An isoleucine in a helical turn, flanked by an asparagine and a lysine, gave this site its character: a hydrophobic side chain with polar neighbours on both sides. It belonged to the target, a transcription elongation factor GreA/GreB domain protein, which was paired with a 67-residue minibinder. The structures here were modelled, and every statement about binding is a prediction drawn from them, not a measurement.

Target sequence: METKSLSLSKSDFKLLKEHLEKSNMSAYNKEKLQAELKAATIYTEEELPSDVVCLKSEARIANVKTGKEFTFKLVMPEEANIKAQKVSVFAPIGIALFGYRTGDSINWEMPDGIQEFKILEVNRL

Starting binder: GMTKEEFKKELERYQKKYPKNFESEDAQYALKSIYELIDEAKSDDEVKELFELFEENFPLIFGRPRN

Folding the sequences together gives this model.
């Protein structure tokens, strides 16, 4: 299992850890997130780099192959609203991007195949 | 336009066709928010706009990270 290096504020670290403990993730996904949290670099709120995907940030990402872009705000689940482009930090894409930075990429399984998405821009809100 | 019942039926069809994409608690939270938006819609045109947003964003929001 390959471990990515997350950048997390103290509050975001706590948020993800509590989610991990409470959620009904598969054993594989729990193990992966546990390893990522163990390897994470933890920052104070003031020191967290401005290009880190975090709660209350806006992320712009692009499908590397097609160039199609998506922009959304990362919010708590109860604030999620696709019409307002607000996505829960705990939705699958939210979990996948949380703690990543501008320039990072993820591989994303869609019904018609694997797509690569690259983080183009993060704006702290 | 599209009726609320038609959109809800499409959501059931997606869940049957792609059951693994809806299994997680996190995916269920996203789905719940969509049902709430459907219920809040005030016209068949608004429902159709919401459906188009759902289809455009489905792979992103309900997709799965690849290992």
């Amino acid at each position: 299992m390959e471990t990515k290096s997350l950048s997390l504020s103290k509050s975001d670290f706590k948020l993800l850890k509590e989610h991990l403990e409470k959620s009904n993730m598969s054993a594989y996904n729990k193990e992966k997130l546990q390893a990522e949290l163990k390897a994470a670099t933890i920052y104070t709120e003031e020191e967290l780099p401005s290009d880190v995907v975090c709660l209350k940030s806006e992320a712009r990402i692009a499908n590397v192959k097609t160039g199609k872009e998506f922009t959304f705000k990362l919010v708590m689940p109860e604030e999620a609203n696709i019409k307002a482009q607000k996505v829960s930090v705990f939705a699958p894409i939210g979990i996948a991007l949380f703690g990543y930075r501008t320039g990072d990429s993820i591989n994303w399984e869609m019904p018609d195949g694997i797509q690569e998405f690259k983080i183009l821009e993060v704006n702290r809100l | 336009g599209m009726t609320k019942e038609e959109f809800k039926k499409e959501l059931e069809r997606y869940q049957k066709k792609y059951p693994k994409n809806f299994e997680s608690e996190d995916a269920q939270y996203a789905l719940k928010s969509i049902y709430e938006l459907i219920d809040e819609a005030k016209s068949d045109d608004e429902v159709k706009e919401l459906f188009e947003l759902f289809e455009e964003n489905f792979p992103l929001i309900f997709g799965r990270p690849r290992n």

The binder met the target mainly through its third and fourth helices and the loop that followed. Each variant was made from the best design so far, called the parent, and compared with it. A mutation was carried forward only when its variant became the new parent.

The first mutation, L37N, replaced a leucine in helix 3 that rested against the target's Asn81. It made predicted binding much stronger, and the variant became the parent. Asn37 hydrogen-bonded to target Asn81 and lay against target Lys83. The whole pose also shifted: binder Ser33 gained a hydrogen bond to the backbone of target Ala80, and binder Asp26 and Tyr29 reached target Pro77 and Glu78, respectively. Some contacts were given up, including that of binder Tyr18 with target Pro111. An amide probably suited this polar spot better than a hydrocarbon, though the shift may have supplied part of the gain.

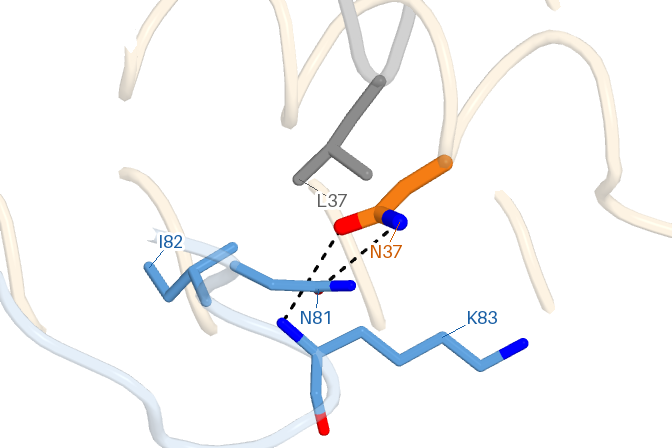
L37N is shown with the old side chain in gray, the new one in orange, and target Asn81, Ile82 and Lys83 in blue. Each close-up shows one of several predicted models, with close polar atoms joined by dashes; the text counts only contacts that most of the models share.

N37K exchanged that asparagine, with its hydrogen bond to target Asn81, for a lysine. Under this mutation, the modelled interface became far weaker. The binder could not be placed reliably, so there were no new contacts to read. A long, positive side chain may have been unwelcome beside the target's own Lys83.

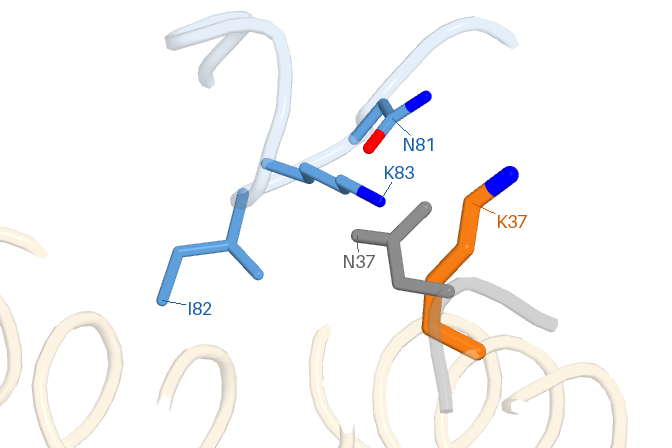
N37K is shown with target Asn81, Ile82 and Lys83.

In helix 4, F62L changed a phenylalanine that only grazed target Pro92. The prediction was that this was probably a worse binder. Leucine grazed the same proline, so the contacts did not explain the loss. The ring may have helped support the binder's own fold.

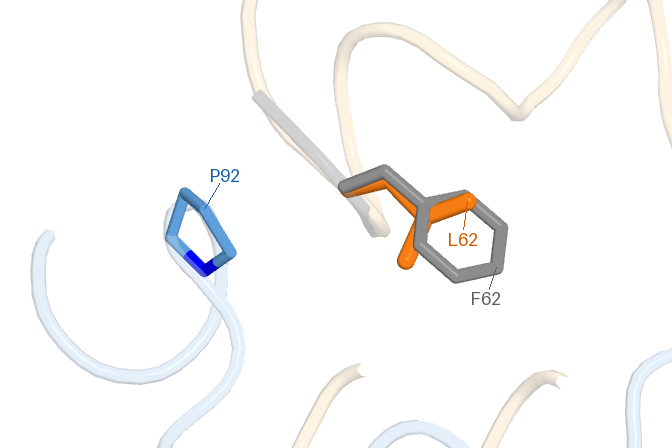
F62L appears beside target Pro92.

S33I put isoleucine in place of the helix 3 serine that hydrogen-bonded to the backbone of target Ala80. Binding was predicted to be greatly weakened relative to the parent, and no trustworthy pose emerged. Isoleucine has no hydroxyl to offer, and its branched bulk probably did not fit so near the target's main chain.

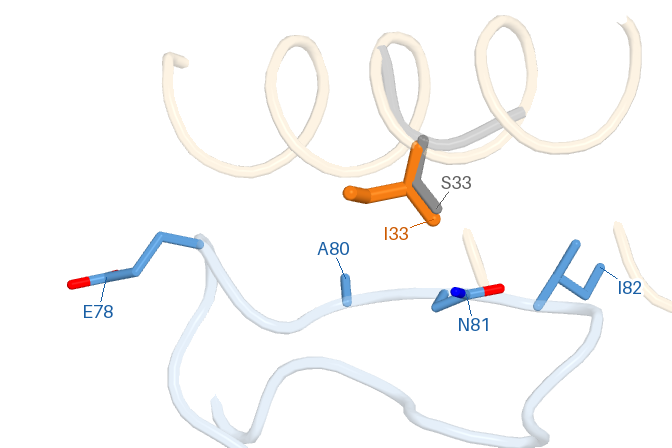
S33I, laid onto the parent's pose, is shown with target Glu78, Ala80, Asn81 and Ile82.

I61L swapped a helix 4 isoleucine, nestled against target Ile82 and Val87, for its isomer. The computed verdict was that it weakened binding. Leucine still touched both residues, which suggested that the position of the branch mattered: equally hydrophobic side chains can fill the same space differently.

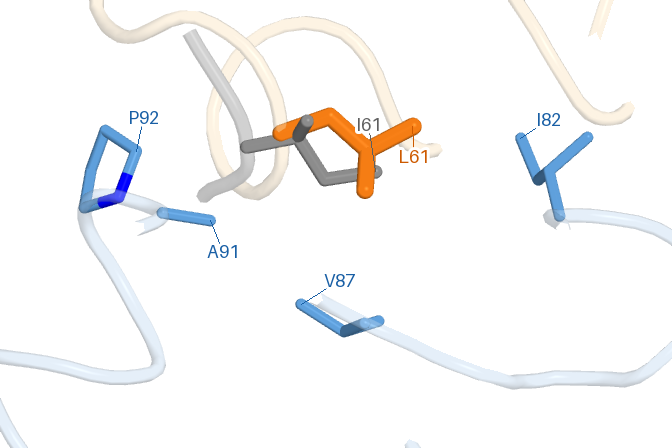
I61L is drawn among target Ile82, Val87, Ala91 and Pro92.

N37Y placed a tyrosine where the binder's asparagine met target Asn81 and Lys83. Predicted affinity fell steeply from the parent's, and the model gave no dependable arrangement of the complex. Tyrosine can form hydrogen bonds, but its hydroxyl sits beyond a large ring, probably too far out to stand in for the short amide.

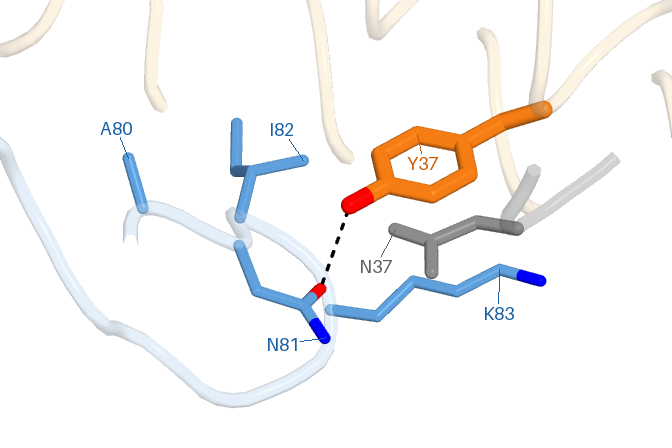
N37Y is shown with target Ala80, Asn81, Ile82 and Lys83.

E56P replaced a helix 4 glutamate that lay along target Lys68 and formed a salt bridge with it. This made predicted binding far weaker and left the binder's placement uncertain. Two causes were plausible, since proline both removes the charge and, lacking a backbone NH, tends to disrupt a helix.

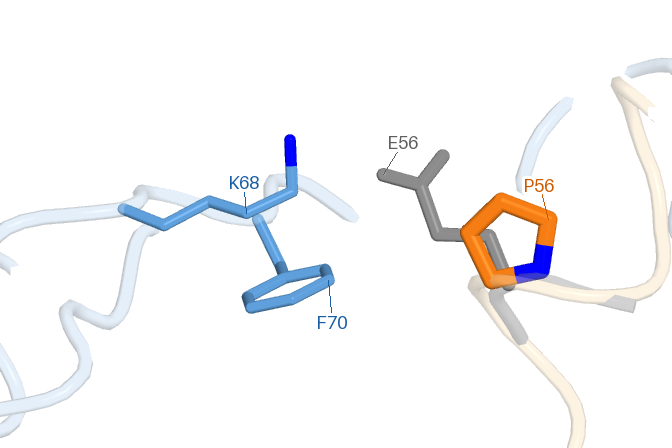
E56P appears with target Lys68 and Phe70.

D26L changed the helix 3 aspartate that sat against target Pro77 and Phe90. With leucine there, the computed interface became weaker. Those local contacts survived, but binder Asn37 parted from target Lys83, and binder Asn57 from target Ile82. The bulkier, nonpolar side chain may have nudged the binder out of position without finding any new partner.

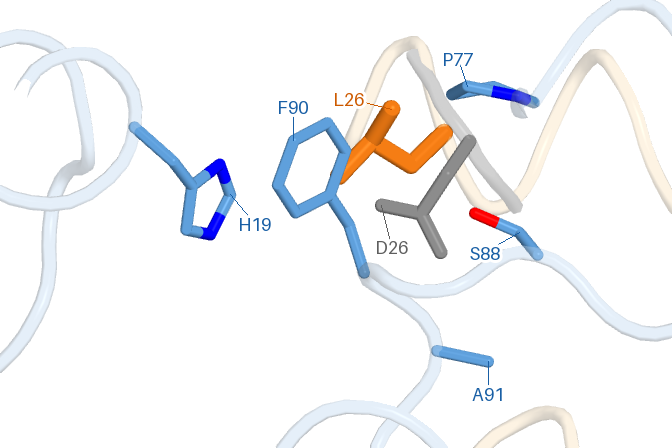
D26L is drawn with target His19, Pro77, Ser88, Phe90 and Ala91.

E56Q turned the glutamate that paired with target Lys68 into its uncharged amide. By prediction, this was probably a neutral change. Gln56 only brushed target Lys68 and Phe70, so the salt bridge appeared dispensable. That pointed to backbone distortion as the likelier trouble with the earlier proline.

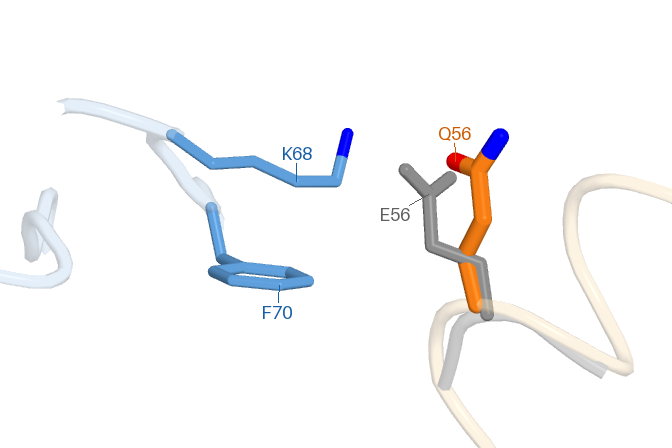
E56Q is shown beside target Lys68 and Phe70.

F54L shrank a helix 4 phenylalanine that had only glancing contact with target Ile82. Predicted binding was about unchanged, and the parent stayed. Leucine was just as marginal a contact, while binder Asn37 and Asn57 lost touch with target Lys83 and Ile82, respectively. The same losses had accompanied D26L, so they were unlikely to explain that decline on their own.

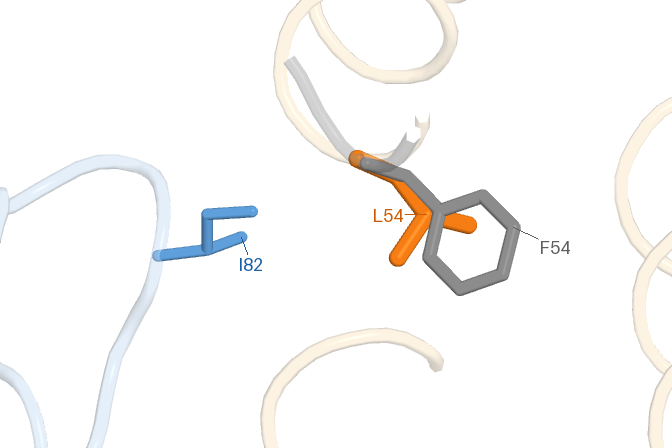
F54L appears next to target Ile82.

Y29W enlarged the helix 3 aromatic residue that leaned on target Pro77 and Glu78. The expectation from the model was that it left binding much the same, and it was not kept. Tryptophan touched the same partners. Either ring could presumably offer a flat face to the proline, a common pairing in proteins.

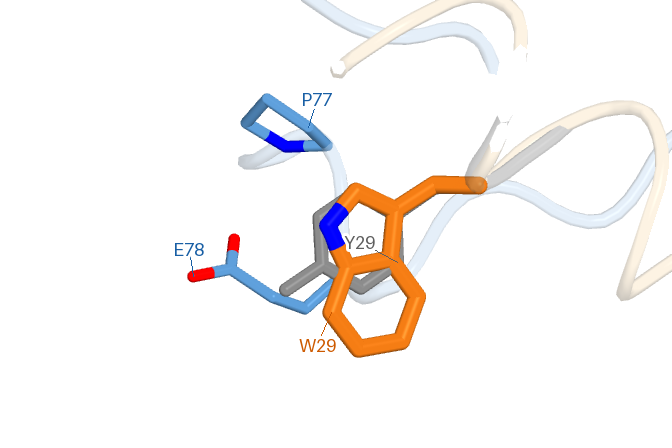
Y29W is shown with target Pro77 and Glu78.

D26S put serine in place of the aspartate lying against target Pro77 and Phe90. Predicted affinity improved, and this variant became the parent. Ser26 gave up the proline contact, stayed against target Phe90, and formed hydrogen bonds to the target's Ser88 and Ala91, the latter through the backbone. A small, neutral hydroxyl apparently fitted among polar groups that neither aspartate nor leucine had bonded to.

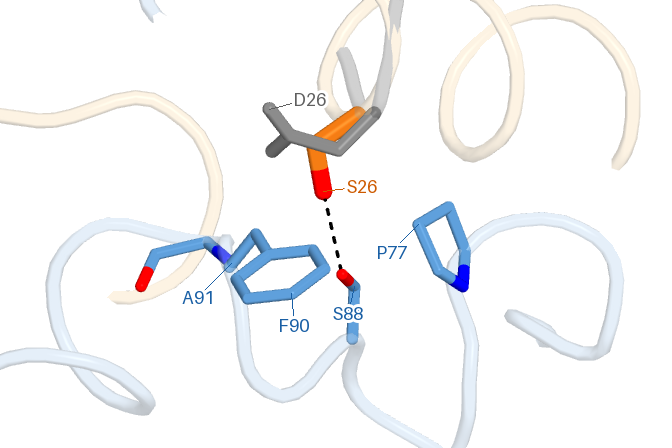
D26S is drawn with target Pro77, Ser88, Phe90 and Ala91.

L60I altered a helix 4 leucine that contacted target Phe70, Ile93 and Trp108 and shared a main-chain hydrogen bond with that isoleucine. It made modelled binding weaker. Ile60 still touched target Phe70 and Ile93 but lost the tryptophan and the hydrogen bond. Other contacts slipped too, including that of binder Ile61 with target Val87. Branching next to the backbone probably kept this end of the helix from seating closely.

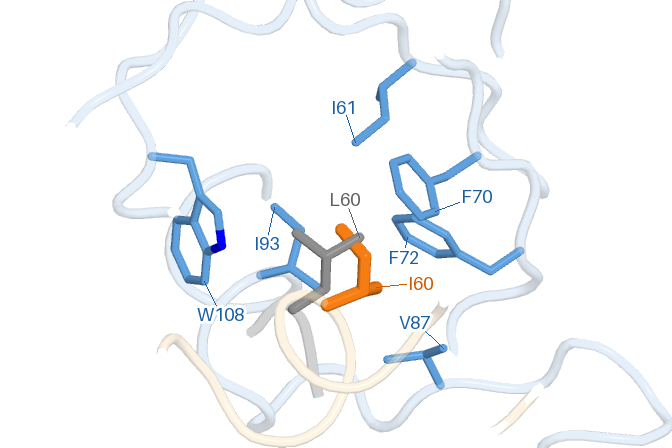
L60I is shown among target Ile61, Phe70, Phe72, Val87, Ile93 and Trp108.

N57F substituted phenylalanine for a helix 4 asparagine that touched target Phe70 and Ile82. Under this mutation the predicted interface became stronger, and the variant took over as parent. Phe57 settled against target Phe70 and Val87, although binder Leu60 lost contact with target Trp108. An aromatic ring likely matched this hydrophobic patch better than an amide, which is costly to bury without a hydrogen-bond partner.

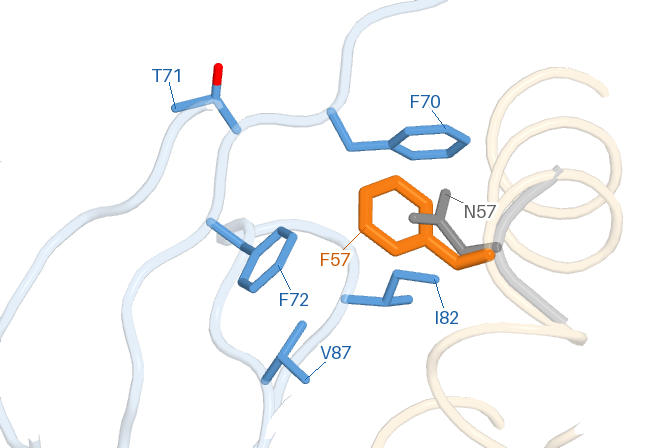
N57F is drawn with target Phe70, Thr71, Phe72, Ile82 and Val87.

Y29R brought arginine to the position where tyrosine met target Pro77 and Glu78. The model marked it as probably a worse binder. Arg29 touched both residues but formed no salt bridge with the glutamate, and a new contact between binder Glu56 and target Phe70 did not compensate. A flexible chain may have covered the proline less well than a ring.

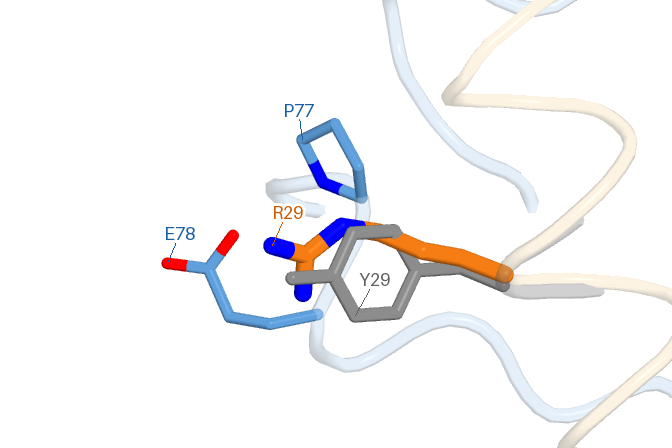
Y29R appears with target Pro77 and Glu78.

G63A added a methyl group to a glycine in the loop after helix 4, just within reach of target Pro92. Binding was computed to be weakened relative to the parent. Ala63 reached target Pro111, but binder Pro59 lost its backbone hydrogen bond to target Trp108 and its contact with target Met110. Binder Ser26 also lost its bond to target Ala91. Glycine may have allowed a turn or a close approach that alanine could not.

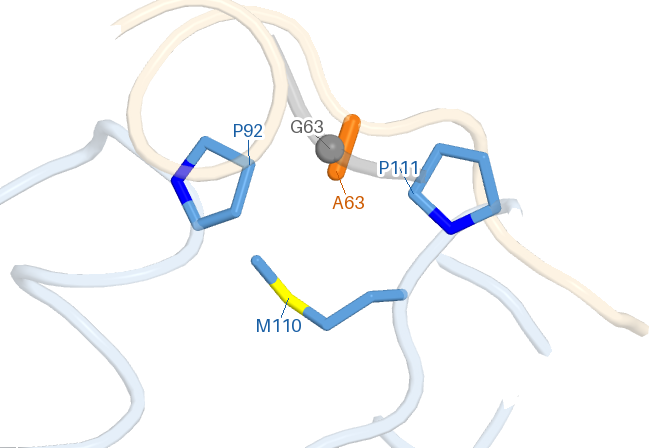
G63A is shown with target Pro92, Met110 and Pro111.

Y29N traded the tyrosine over target Pro77 and Glu78 for a small amide. The forecast was that it weakened binding. Asn29 kept both partners, and binder Glu56 again picked up target Phe70, so the contacts alone did not account for the drop. Taken with the tryptophan and arginine variants, it suggested that this position needed an aromatic surface.

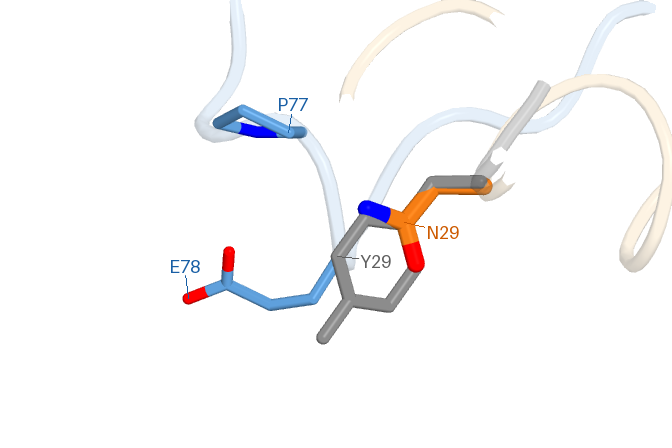
Y29N is drawn beside target Pro77 and Glu78.

N37H introduced histidine where asparagine bonded to target Asn81 and touched target Lys83. Expected affinity declined from the parent's. His37 kept the hydrogen bond and pressed against both residues, but binder Phe57 came away from target Val87. The ring seemed to imitate the amide's chemistry while taking up enough extra room to disturb packing nearby.

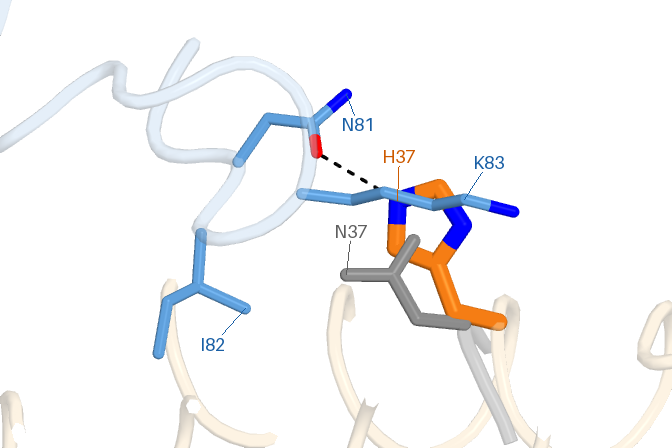
N37H is shown with target Asn81, Ile82 and Lys83.

F57S replaced the phenylalanine resting on target Phe70 and Val87 with serine. It made predicted binding weaker. Ser57 merely skimmed target Ile82, while binder Asn37 exchanged its packing against target Lys83 for a hydrogen bond to that residue's backbone. Removing the ring probably left the hydrophobic patch poorly covered.

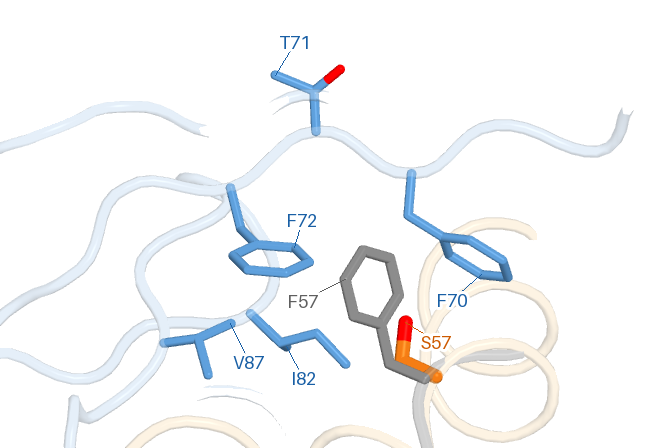
F57S appears with target Phe70, Thr71, Phe72, Ile82 and Val87.

The best design overall carried L37N, D26S and N57F. It was predicted to bind far better than the starting binder, and its interface was modelled with confidence.

Final binder: GMTKEEFKKELERYQKKYPKNFESESAQYALKSIYENIDEAKSDDEVKELFELFEEFFPLIFGRPRN

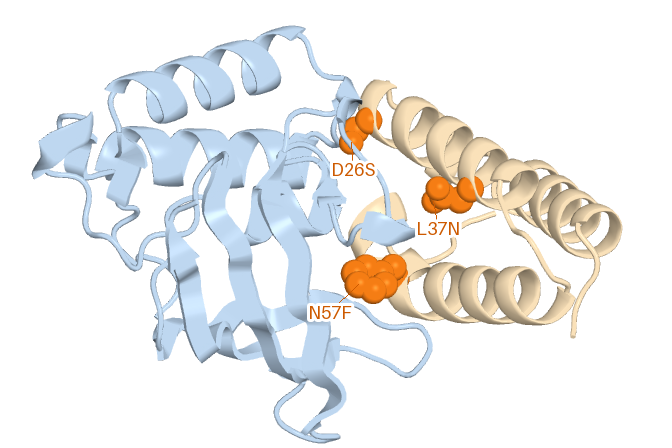
The final complex is shown with the target in pale blue, the binder in pale orange, and the side chains introduced by D26S, L37N and N57F as orange spheres.

Taken together, the predictions favored compact, neutral hydrogen-bonding side chains along binder helix 3: Asn37 facing target Asn81, Ser33 at the backbone of target Ala80, and Ser26 reaching target Ser88 and Ala91. They also favored an aromatic ring at binder position 29, either tyrosine or tryptophan, over target Pro77.

On helix 4 they favored hydrophobic side chains of particular shapes, with binder Phe57, Leu60 and Ile61 covering the target's Phe70, Ile82, Val87 and Ile93. Binder Phe62 and Gly63 were better kept despite their scant contact, whereas position 54 tolerated leucine and position 56 could do without its charge. The binder changes that the predictions disfavored were bulky side chains at 26, 33 or 37, loss of the ring at 29 or 57, swaps between leucine and isoleucine at 60 or 61, and proline at 56.